The target is the flagellar protein FlbD from the Terrabacteria group.

Target sequence: MIELKRLNGEIYYLNPLLIETVEARPDVVITLITGKKLVVANTLDEVLAAFQSAMRLFTPTQVAWEVFKNTRHES

Starting nanobody, numbered sequentially along the chain: QVQLVESGGGLVQAGGSLRLSCAASGIISSIEAEAWYRQDPGKQRALVARINKNGGTTYDDSVKGRFTISRDNAKNTVHLQMNSLKPEDTAVYYCNAAGFYPENYYWGQGTQVTVSS

Predicted complex (target, then binder):
């Protein structure tokens, strides 16, 4: 789980395996693999750093890939 | 369905002050923060100041101590008090209102601020 911040200041946690893309428009918009889009108060660098840190919990790289595949193929 | 109307821009001498106002109308219940952005030619809009529903504020480093964002909840109006203006503050300033989902993400028409030396 990664910690994110809503524009209203509230904290929430997102499963990083659901993230498809992250863009700045100019606020950071996260697109989920479901097509859902969320606006967050975090900077792009903060989101990328949090994602990278969360993905390091999946060692080795093959294990992280298998988890990602399973989340894409489940309802 | 939120409309934002900006006012207060104009021409001012360096060292002077302006107060930008942004009046919001429509269904504002899904709005979580209001902000002022600036846009320079050929660049993406950049955050100048934001105020969230809980009163928390964020400022760009270049305006800290000079600009103040505030909200009048009775009038649904957000203000940007711009003091000690510099020529580099010259830009089009946009009011923004944003919710958690991008369908609740709104812009005003923009107001020109010009600071002459």
């Amino acid at each position: 789980m990664i910690e994110l911040k809503r524009l209203n200041g509230e904290i929430y946690y997102l499963n990083p395996l659901l993230i498809e893309t992250v863009e700045a428009r100019p606020d950071v918009v996260i697109t989920l693999i479901t097509g859902k889009k969320l606006v967050v108060a975090n900077t792009l660098d903060e989101v990328l750093a949090a994602f990278q840190s969360a993905m390091r919990l999946f060692t080795p790289t093959q294990v992280a890939w298998e988890v990602f595949k399973n989340t894409r193929h489940e309802s | 369905q939120v409309q934002l109307v900006e006012s207060g821009g104009g021409l001012v001498q360096a060292g002077g002050s302006l107060r930008l106002s942004c009046a919001a109308s429509g269904i504002i219940s899904s709005i979580e923060a209001e902000a002022w952005y600036r846009q320079d030619p050929g660049k993406q809009r950049a955050l100048v100041a934001r105020i969230n529903k809980n009163g928390g504020t964020t400022y760009d480093d270049s305006v800290k101590g000079r600009f103040t964002i505030s909200r009048d909840n009775a009038k649904n109006t957000v203000h940007l008090q711009m003091n000690s203006l510099k020529p580099e503050d010259t830009a089009v300033y946009y009011c923004n209102a944003a919710g958690f989902y991008p369908e609740n993400y709104y812009w005003g028409q923009g107001t020109q601020v010009t600071v002459s030396s």

All structures and effects on binding described here are computed predictions, not measurements.

## Trial 1: Asn52Gln/Pro102Thr

The swaps alter the binder's CDR2 and CDR3 loops. The starting design cannot be placed reliably on the target, so the old residues have no defined contacts. Predicted binding improves greatly, and this variant becomes the baseline, the design on which further swaps are made.

Gln52 rests against target Asn8, while Thr102 contacts target Val29 and Lys37 and forms a backbone hydrogen bond with the latter. Proline lacks a backbone NH, so replacing it may help CDR3 pair with this target strand, though either swap could contribute.

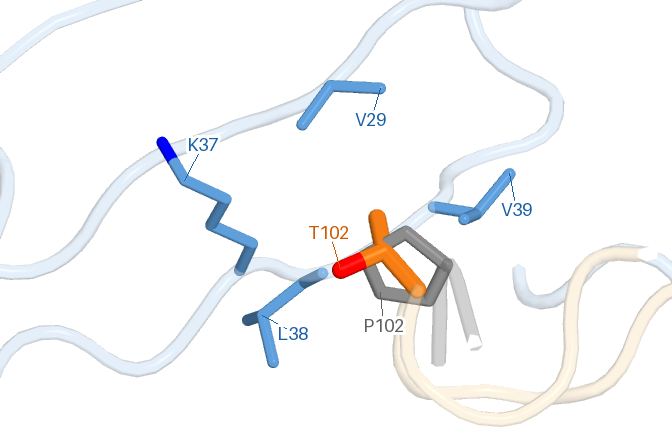
Pro102Thr beside target Val29, Lys37, Leu38 and Val39, with the old side chain gray, the new one orange and target residues blue. Here and below, any dashes link polar atoms that lie close in one sampled model; the description keeps to bonds found in a majority of the models.

## Trial 2: Ala33Asn/Asn54Arg

Ala33 in CDR1 sits against target Leu7, and Asn54 in CDR2 grazes target Asn8. After the swaps, the binder is predicted to hold on far more loosely than the baseline does. Asn33 only brushes target Leu7 and Asn8, and Arg54 finds no lasting partner. A polar amide may be a poor neighbor for the leucine.

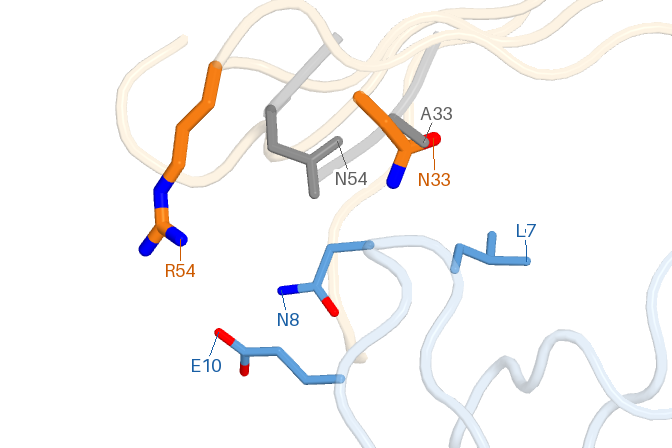
Ala33Asn/Asn54Arg near target Leu7, Asn8 and Glu10.

## Trial 3: Gln52Val/Asn96Ser

Gln52 leans on target Asn8, and Asn96 in CDR3 just reaches target Asp27. Modelled binding drops sharply. Val52 keeps the Asn8 contact, while Ser96 makes no consistent contact. Valine's side chain cannot form hydrogen bonds, which may suit this polar spot badly.

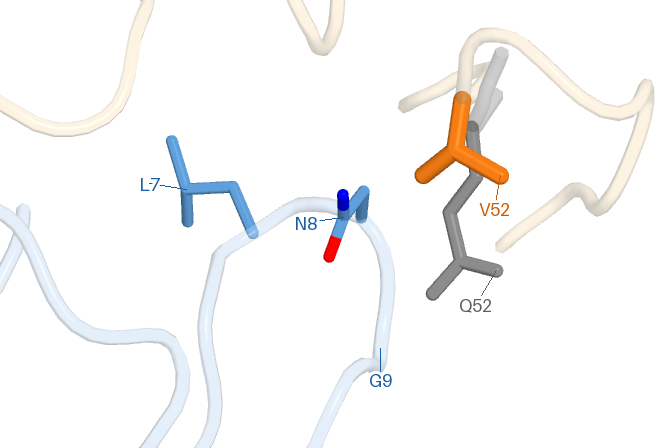
Gln52Val beside target Leu7, Asn8 and Gly9.

## Trial 4: Gln52Leu/Phe100Tyr

Gln52 adjoins target Asn8, while Phe100 in CDR3 lies against target Arg6, Tyr12 and Leu38 and pairs backbones with Val39. With these swaps, predicted affinity falls. Both new residues keep those contacts, and binder Tyr105 gains a hydrogen bond to the backbone of target Arg25. The contacts do not explain the decline.

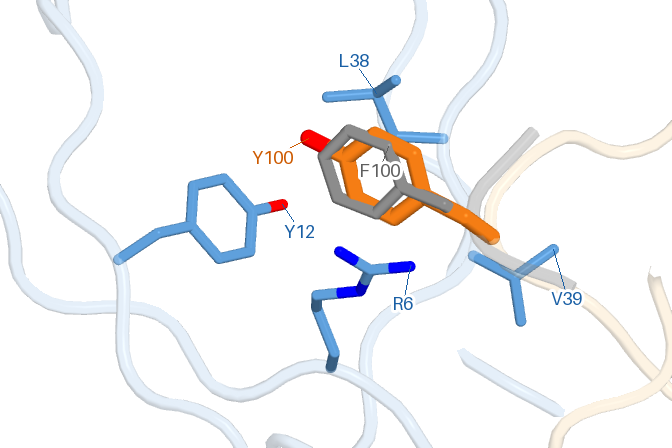
Phe100Tyr among target Arg6, Tyr12, Leu38 and Val39.

## Trial 5: Phe100His/Thr102Tyr

Phe100 covers target Arg6, Tyr12 and Leu38, and Thr102 meets target Val29 and Lys37. The swaps make the predicted interaction much stronger, and both enter the baseline.

His100 retains the old contacts and adds a hydrogen bond to the backbone of target Val39. Tyr102 keeps the strand pairing and extends to target Arg25 and Val39, while binder Tyr105 gains hydrogen bonds to the target backbone at Arg25 and Asp27. Broader packing and the added bonds plausibly seat CDR3 more firmly.

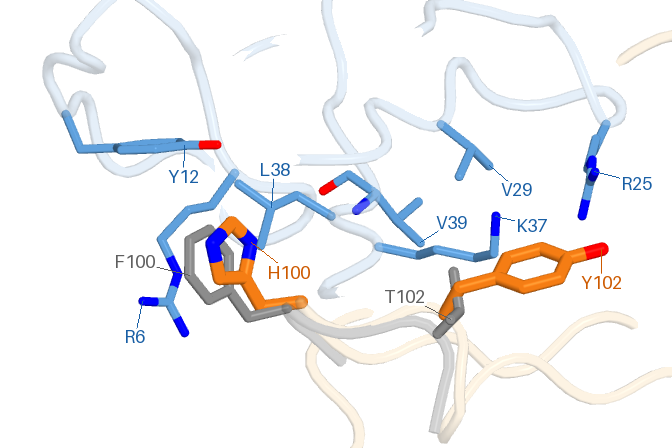
Phe100His/Thr102Tyr with target Arg6, Tyr12, Arg25, Val29, Lys37, Leu38 and Val39.

## Trial 6: Ala33Val/His100Asp

Ala33 touches target Leu7, and His100 spans target Arg6, Tyr12 and Leu38. The computed result is a regression from the baseline. Val33 also reaches target Asn8. Asp100 forms a salt bridge with Arg6 but leaves Tyr12 and Leu38, and binder Glu32 loses its own bridge to Arg6. Packing seems to be sacrificed merely to relocate a charge pair.

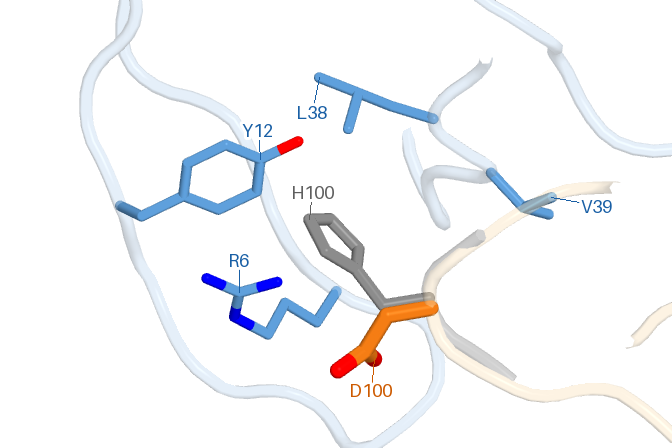
His100Asp among target Arg6, Tyr12, Leu38 and Val39.

## Trial 7: Arg50Ala/Ala98His

Arg50 in CDR2 forms a salt bridge with target Asp27, and Ala98 in CDR3 skims target Leu7. Predicted binding is greatly reduced, and no dependable arrangement of the complex emerges. Loss of the charge pair or crowding by histidine could be responsible.

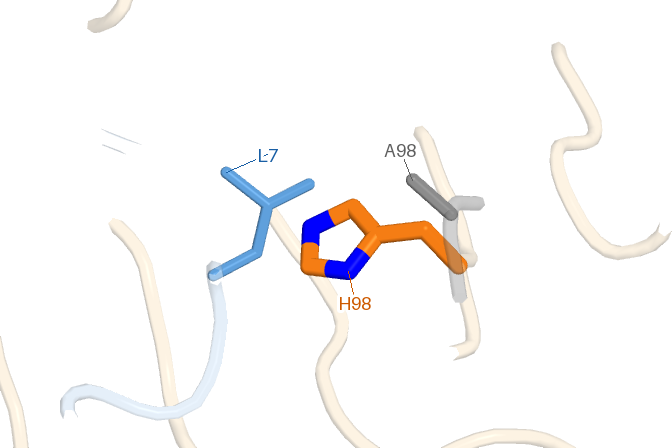
Ala98His beside target Leu7.

## Trial 8: Arg50Glu/His100Leu

Arg50 pairs with target Asp27, while His100 contacts target Arg6, Tyr12, Leu38 and Val39. The altered binder is expected to grip far more loosely than the baseline. Glu50 puts a negative charge near Asp27, and Leu100 gives up Tyr12 and the extra hydrogen bond to Val39. Repulsion in place of attraction is a likely contributor.

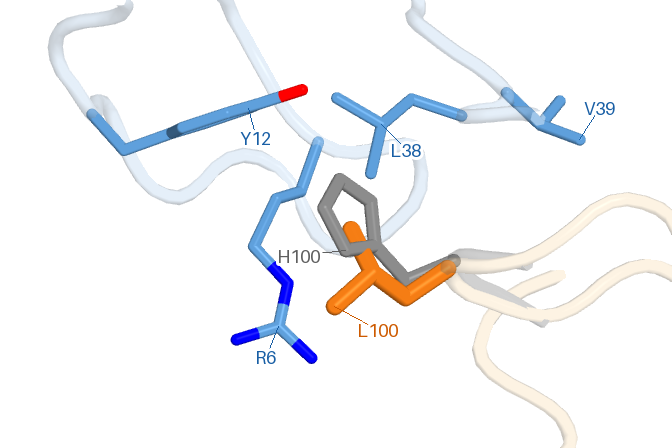
His100Leu among target Arg6, Tyr12, Leu38 and Val39.

## Trial 9: Gly99Asp/Tyr105His

In CDR3, Gly99 lightly touches target Leu7 and Val39. Tyr105 lies on target Pro26, Asp27 and Val39 and hydrogen-bonds to Arg25 and Asp27. Computed binding drops steeply, leaving the binder's placement too uncertain to assign contacts. Aspartate may not fit in glycine's space, or histidine may fall short of tyrosine's partners.

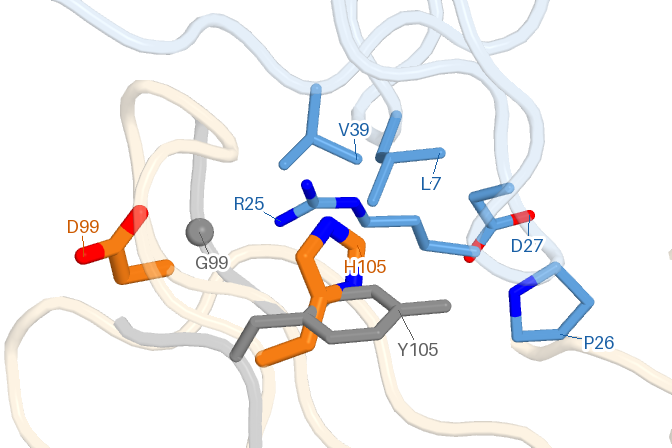
Gly99Asp/Tyr105His overlaid on the baseline's pose, with target Leu7, Arg25, Pro26, Asp27 and Val39.

## Trial 10: Glu32Asp/His100Tyr

Glu32 in CDR1 forms a salt bridge with target Arg6 and touches Asn8. His100 rests on target Arg6, Tyr12 and Leu38. With these swaps, predicted affinity rises, and both are carried into the baseline.

Asp32 preserves its predecessor's contacts and adds target Leu7. Tyr100 keeps the packing and the backbone pairing with target Val39, without histidine's extra hydrogen bond. The shorter acid may let CDR1 sit closer, and the larger ring may fill its site better, but their shares cannot be separated.

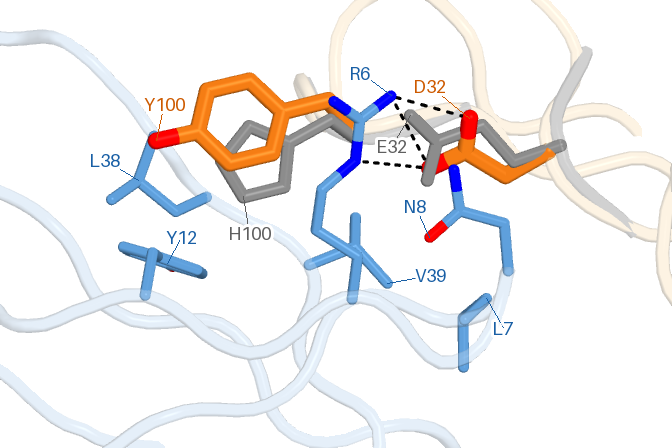
Glu32Asp/His100Tyr with target Arg6, Leu7, Asn8, Tyr12, Leu38 and Val39.

## Trial 11: Asp32Ser/Tyr100Phe

Asp32 pairs with target Arg6, and Tyr100 covers target Arg6, Tyr12 and Leu38. Relative to the baseline, the swaps make the modelled interaction weaker. Ser32 touches only target Asn8, and Phe100 trades Tyr12 and Leu38 for Asn8. The missing salt bridge and shifted ring may both matter, although phenylalanine reaches Tyr12 and Leu38 in an earlier baseline.

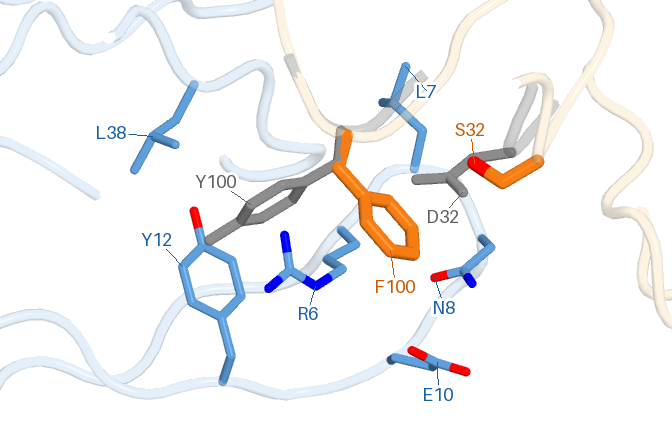
Asp32Ser/Tyr100Phe with target Arg6, Leu7, Asn8, Glu10, Tyr12 and Leu38.

## Trial 12: Asn54Arg/Tyr105Asn

Asn54 has a glancing contact with target Asn8, whereas Tyr105 engages target Arg25, Pro26, Asp27 and Val39. The prediction is a step back from the baseline. Arg54 gains a salt bridge with target Glu10, but Asn105 has no persistent contact. The new charge pair apparently cannot make up for tyrosine's packing and hydrogen bonds.

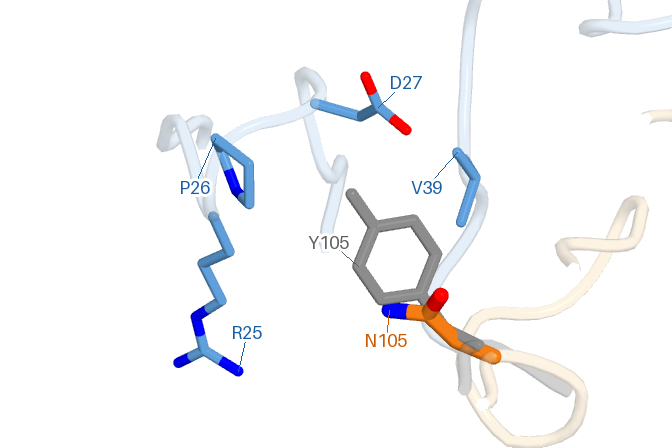
Tyr105Asn near target Arg25, Pro26, Asp27 and Val39.

## Trial 13: Asp32Gly/Tyr102His

Asp32 engages target Arg6, Leu7 and Asn8, and Tyr102 spans target Arg25, Val29, Lys37 and Val39. Predicted binding is much reduced. Gly32 merely brushes Asn8, His102 misses Arg25, and binder Tyr100 slips off target Tyr12 and Leu38. As in trial 11, removing the acid accompanies a shift at position 100, suggesting that the salt bridge helps organize this patch.

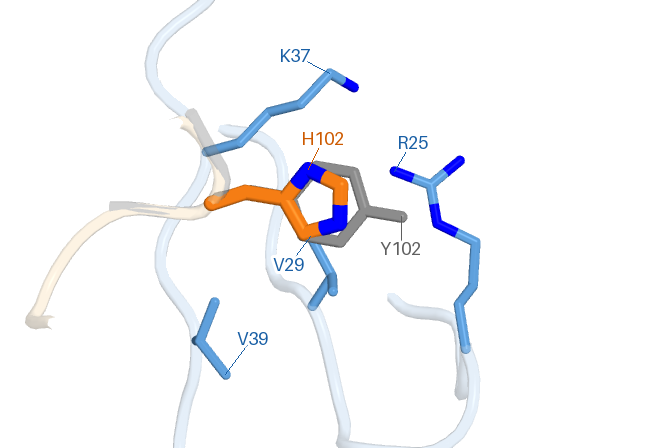
Tyr102His beside target Arg25, Val29, Lys37 and Val39.

## Trial 14: Ala33Met/Gln52Asn

Ala33 touches target Leu7, and Gln52 hydrogen-bonds to that leucine's backbone. After the swaps, the modelled hold on the target is far looser. Met33 contacts target Leu7 and Asn8, Asn52 bonds to the Asn8 backbone instead, and binder Asp32 loses Leu7. Added bulk and a shorter amide may together misalign the binder on this loop.

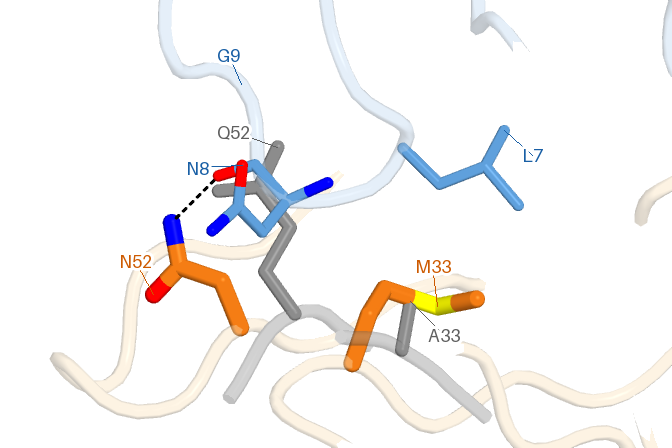
Ala33Met/Gln52Asn beside target Leu7, Asn8 and Gly9.

## Trial 15: Tyr101Arg/Tyr102Arg

Tyr101 in CDR3 leans on target Leu38, and Tyr102 on target Arg25, Val29, Lys37 and Val39. Expected binding drops sharply. Arg101 leaves Leu38 for the like-charged target Lys36, and Arg102 keeps the strand pairing but loses Arg25. This basic surface probably disfavors additional positive charge.

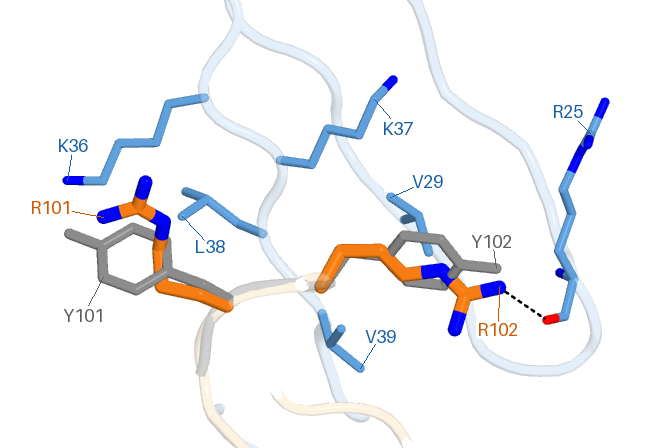
Tyr101Arg/Tyr102Arg with target Arg25, Val29, Lys36, Lys37, Leu38 and Val39.

## Trial 16: Ala33Gly/Tyr100Leu

Ala33 meets target Leu7, and Tyr100 meets target Arg6, Tyr12 and Leu38. The modified binder's predicted affinity falls. Leu100 retains those partners, but Gly33 loses steady contact, and binder Gln52 no longer bonds to the Leu7 backbone. Even alanine's single methyl group may be useful, though losing the aromatic ring could also count.

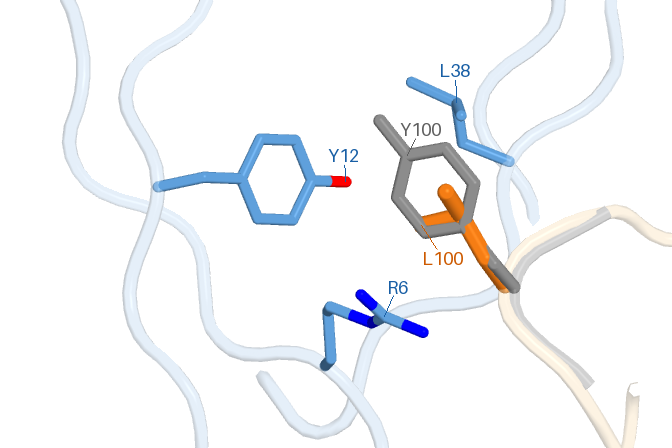
Tyr100Leu among target Arg6, Tyr12 and Leu38.

## Trial 17: Ala33Val/Tyr100Asp

Again the swaps replace Ala33, on target Leu7, and Tyr100, on target Arg6, Tyr12 and Leu38. They make the computed interaction much weaker. Val33 adds target Asn8, and Asp100 bridges to Arg6 while abandoning Tyr12 and Leu38. Binder Asp32 loses its salt bridge and packing. As in trial 6, two acids may compete for one arginine, or valine may displace its neighbor.

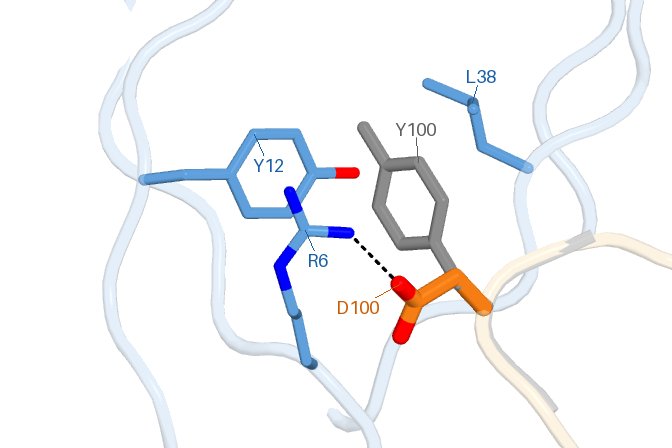
Tyr100Asp among target Arg6, Tyr12 and Leu38.

## Trial 18: Arg50Tyr/Tyr100Ile

Arg50 balances the charge of target Asp27, and Tyr100 lies across target Arg6, Tyr12 and Leu38. The prediction is a large regression from the baseline. Tyr50 contacts target Leu7 and bonds to its backbone, but Asp27 loses both the salt bridge and a hydrogen bond from binder Tyr37. Ile100 packs only against Arg6. These losses probably outweigh the new bond.

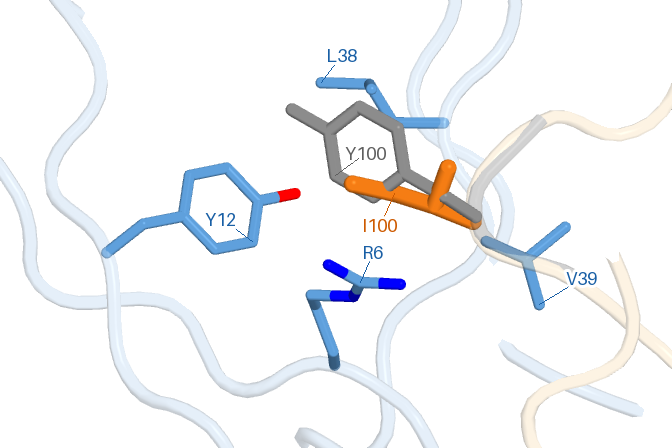
Tyr100Ile among target Arg6, Tyr12, Leu38 and Val39.

## The resulting design

The best design comes from trial 10. It differs from the start by Glu32Asp/Asn52Gln/Phe100Tyr/Pro102Tyr and is predicted to bind far better.

Final sequence: QVQLVESGGGLVQAGGSLRLSCAASGIISSIDAEAWYRQDPGKQRALVARIQKNGGTTYDDSVKGRFTISRDNAKNTVHLQMNSLKPEDTAVYYCNAAGYYYENYYWGQGTQVTVSS

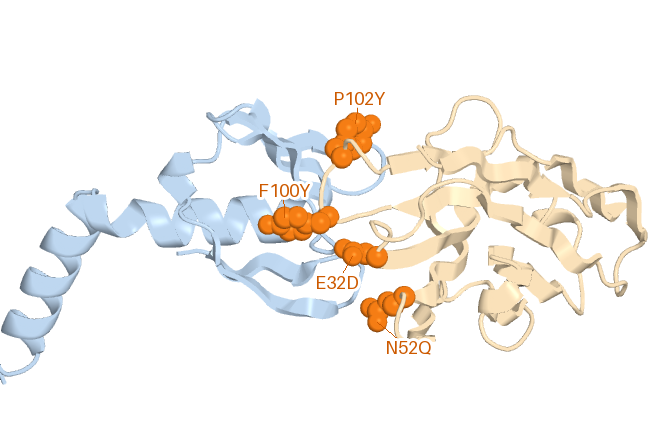
The final complex, with the target pale blue, the binder pale orange and side chains that differ from the start as orange spheres.

Because every trial pairs two swaps, preferences at single positions are inferences. The predictions favor a tyrosine-rich CDR3 whose backbone, at positions 100 and 102, pairs with target Val39 and Lys37. Binder Tyr100 covers target Arg6, Tyr12 and Leu38, Tyr101 shares Leu38, and Tyr102 reaches across to target Arg25. Binder Tyr105 supplies packing and hydrogen bonds along the target's Arg25 to Asp27 loop, supported by framework Tyr37 and Trp107.

Around this core, they favor an acid at binder position 32 for target Arg6, arginine at 50 for target Asp27, and both a small alanine at 33 and a hydrogen-bonding glutamine at 52 for target Leu7. They disfavor designs that break either salt bridge, enlarge or remove the side chain at 33, put an acidic or aliphatic residue at 100, shorten Tyr105, or bring positive charge to 101 and 102.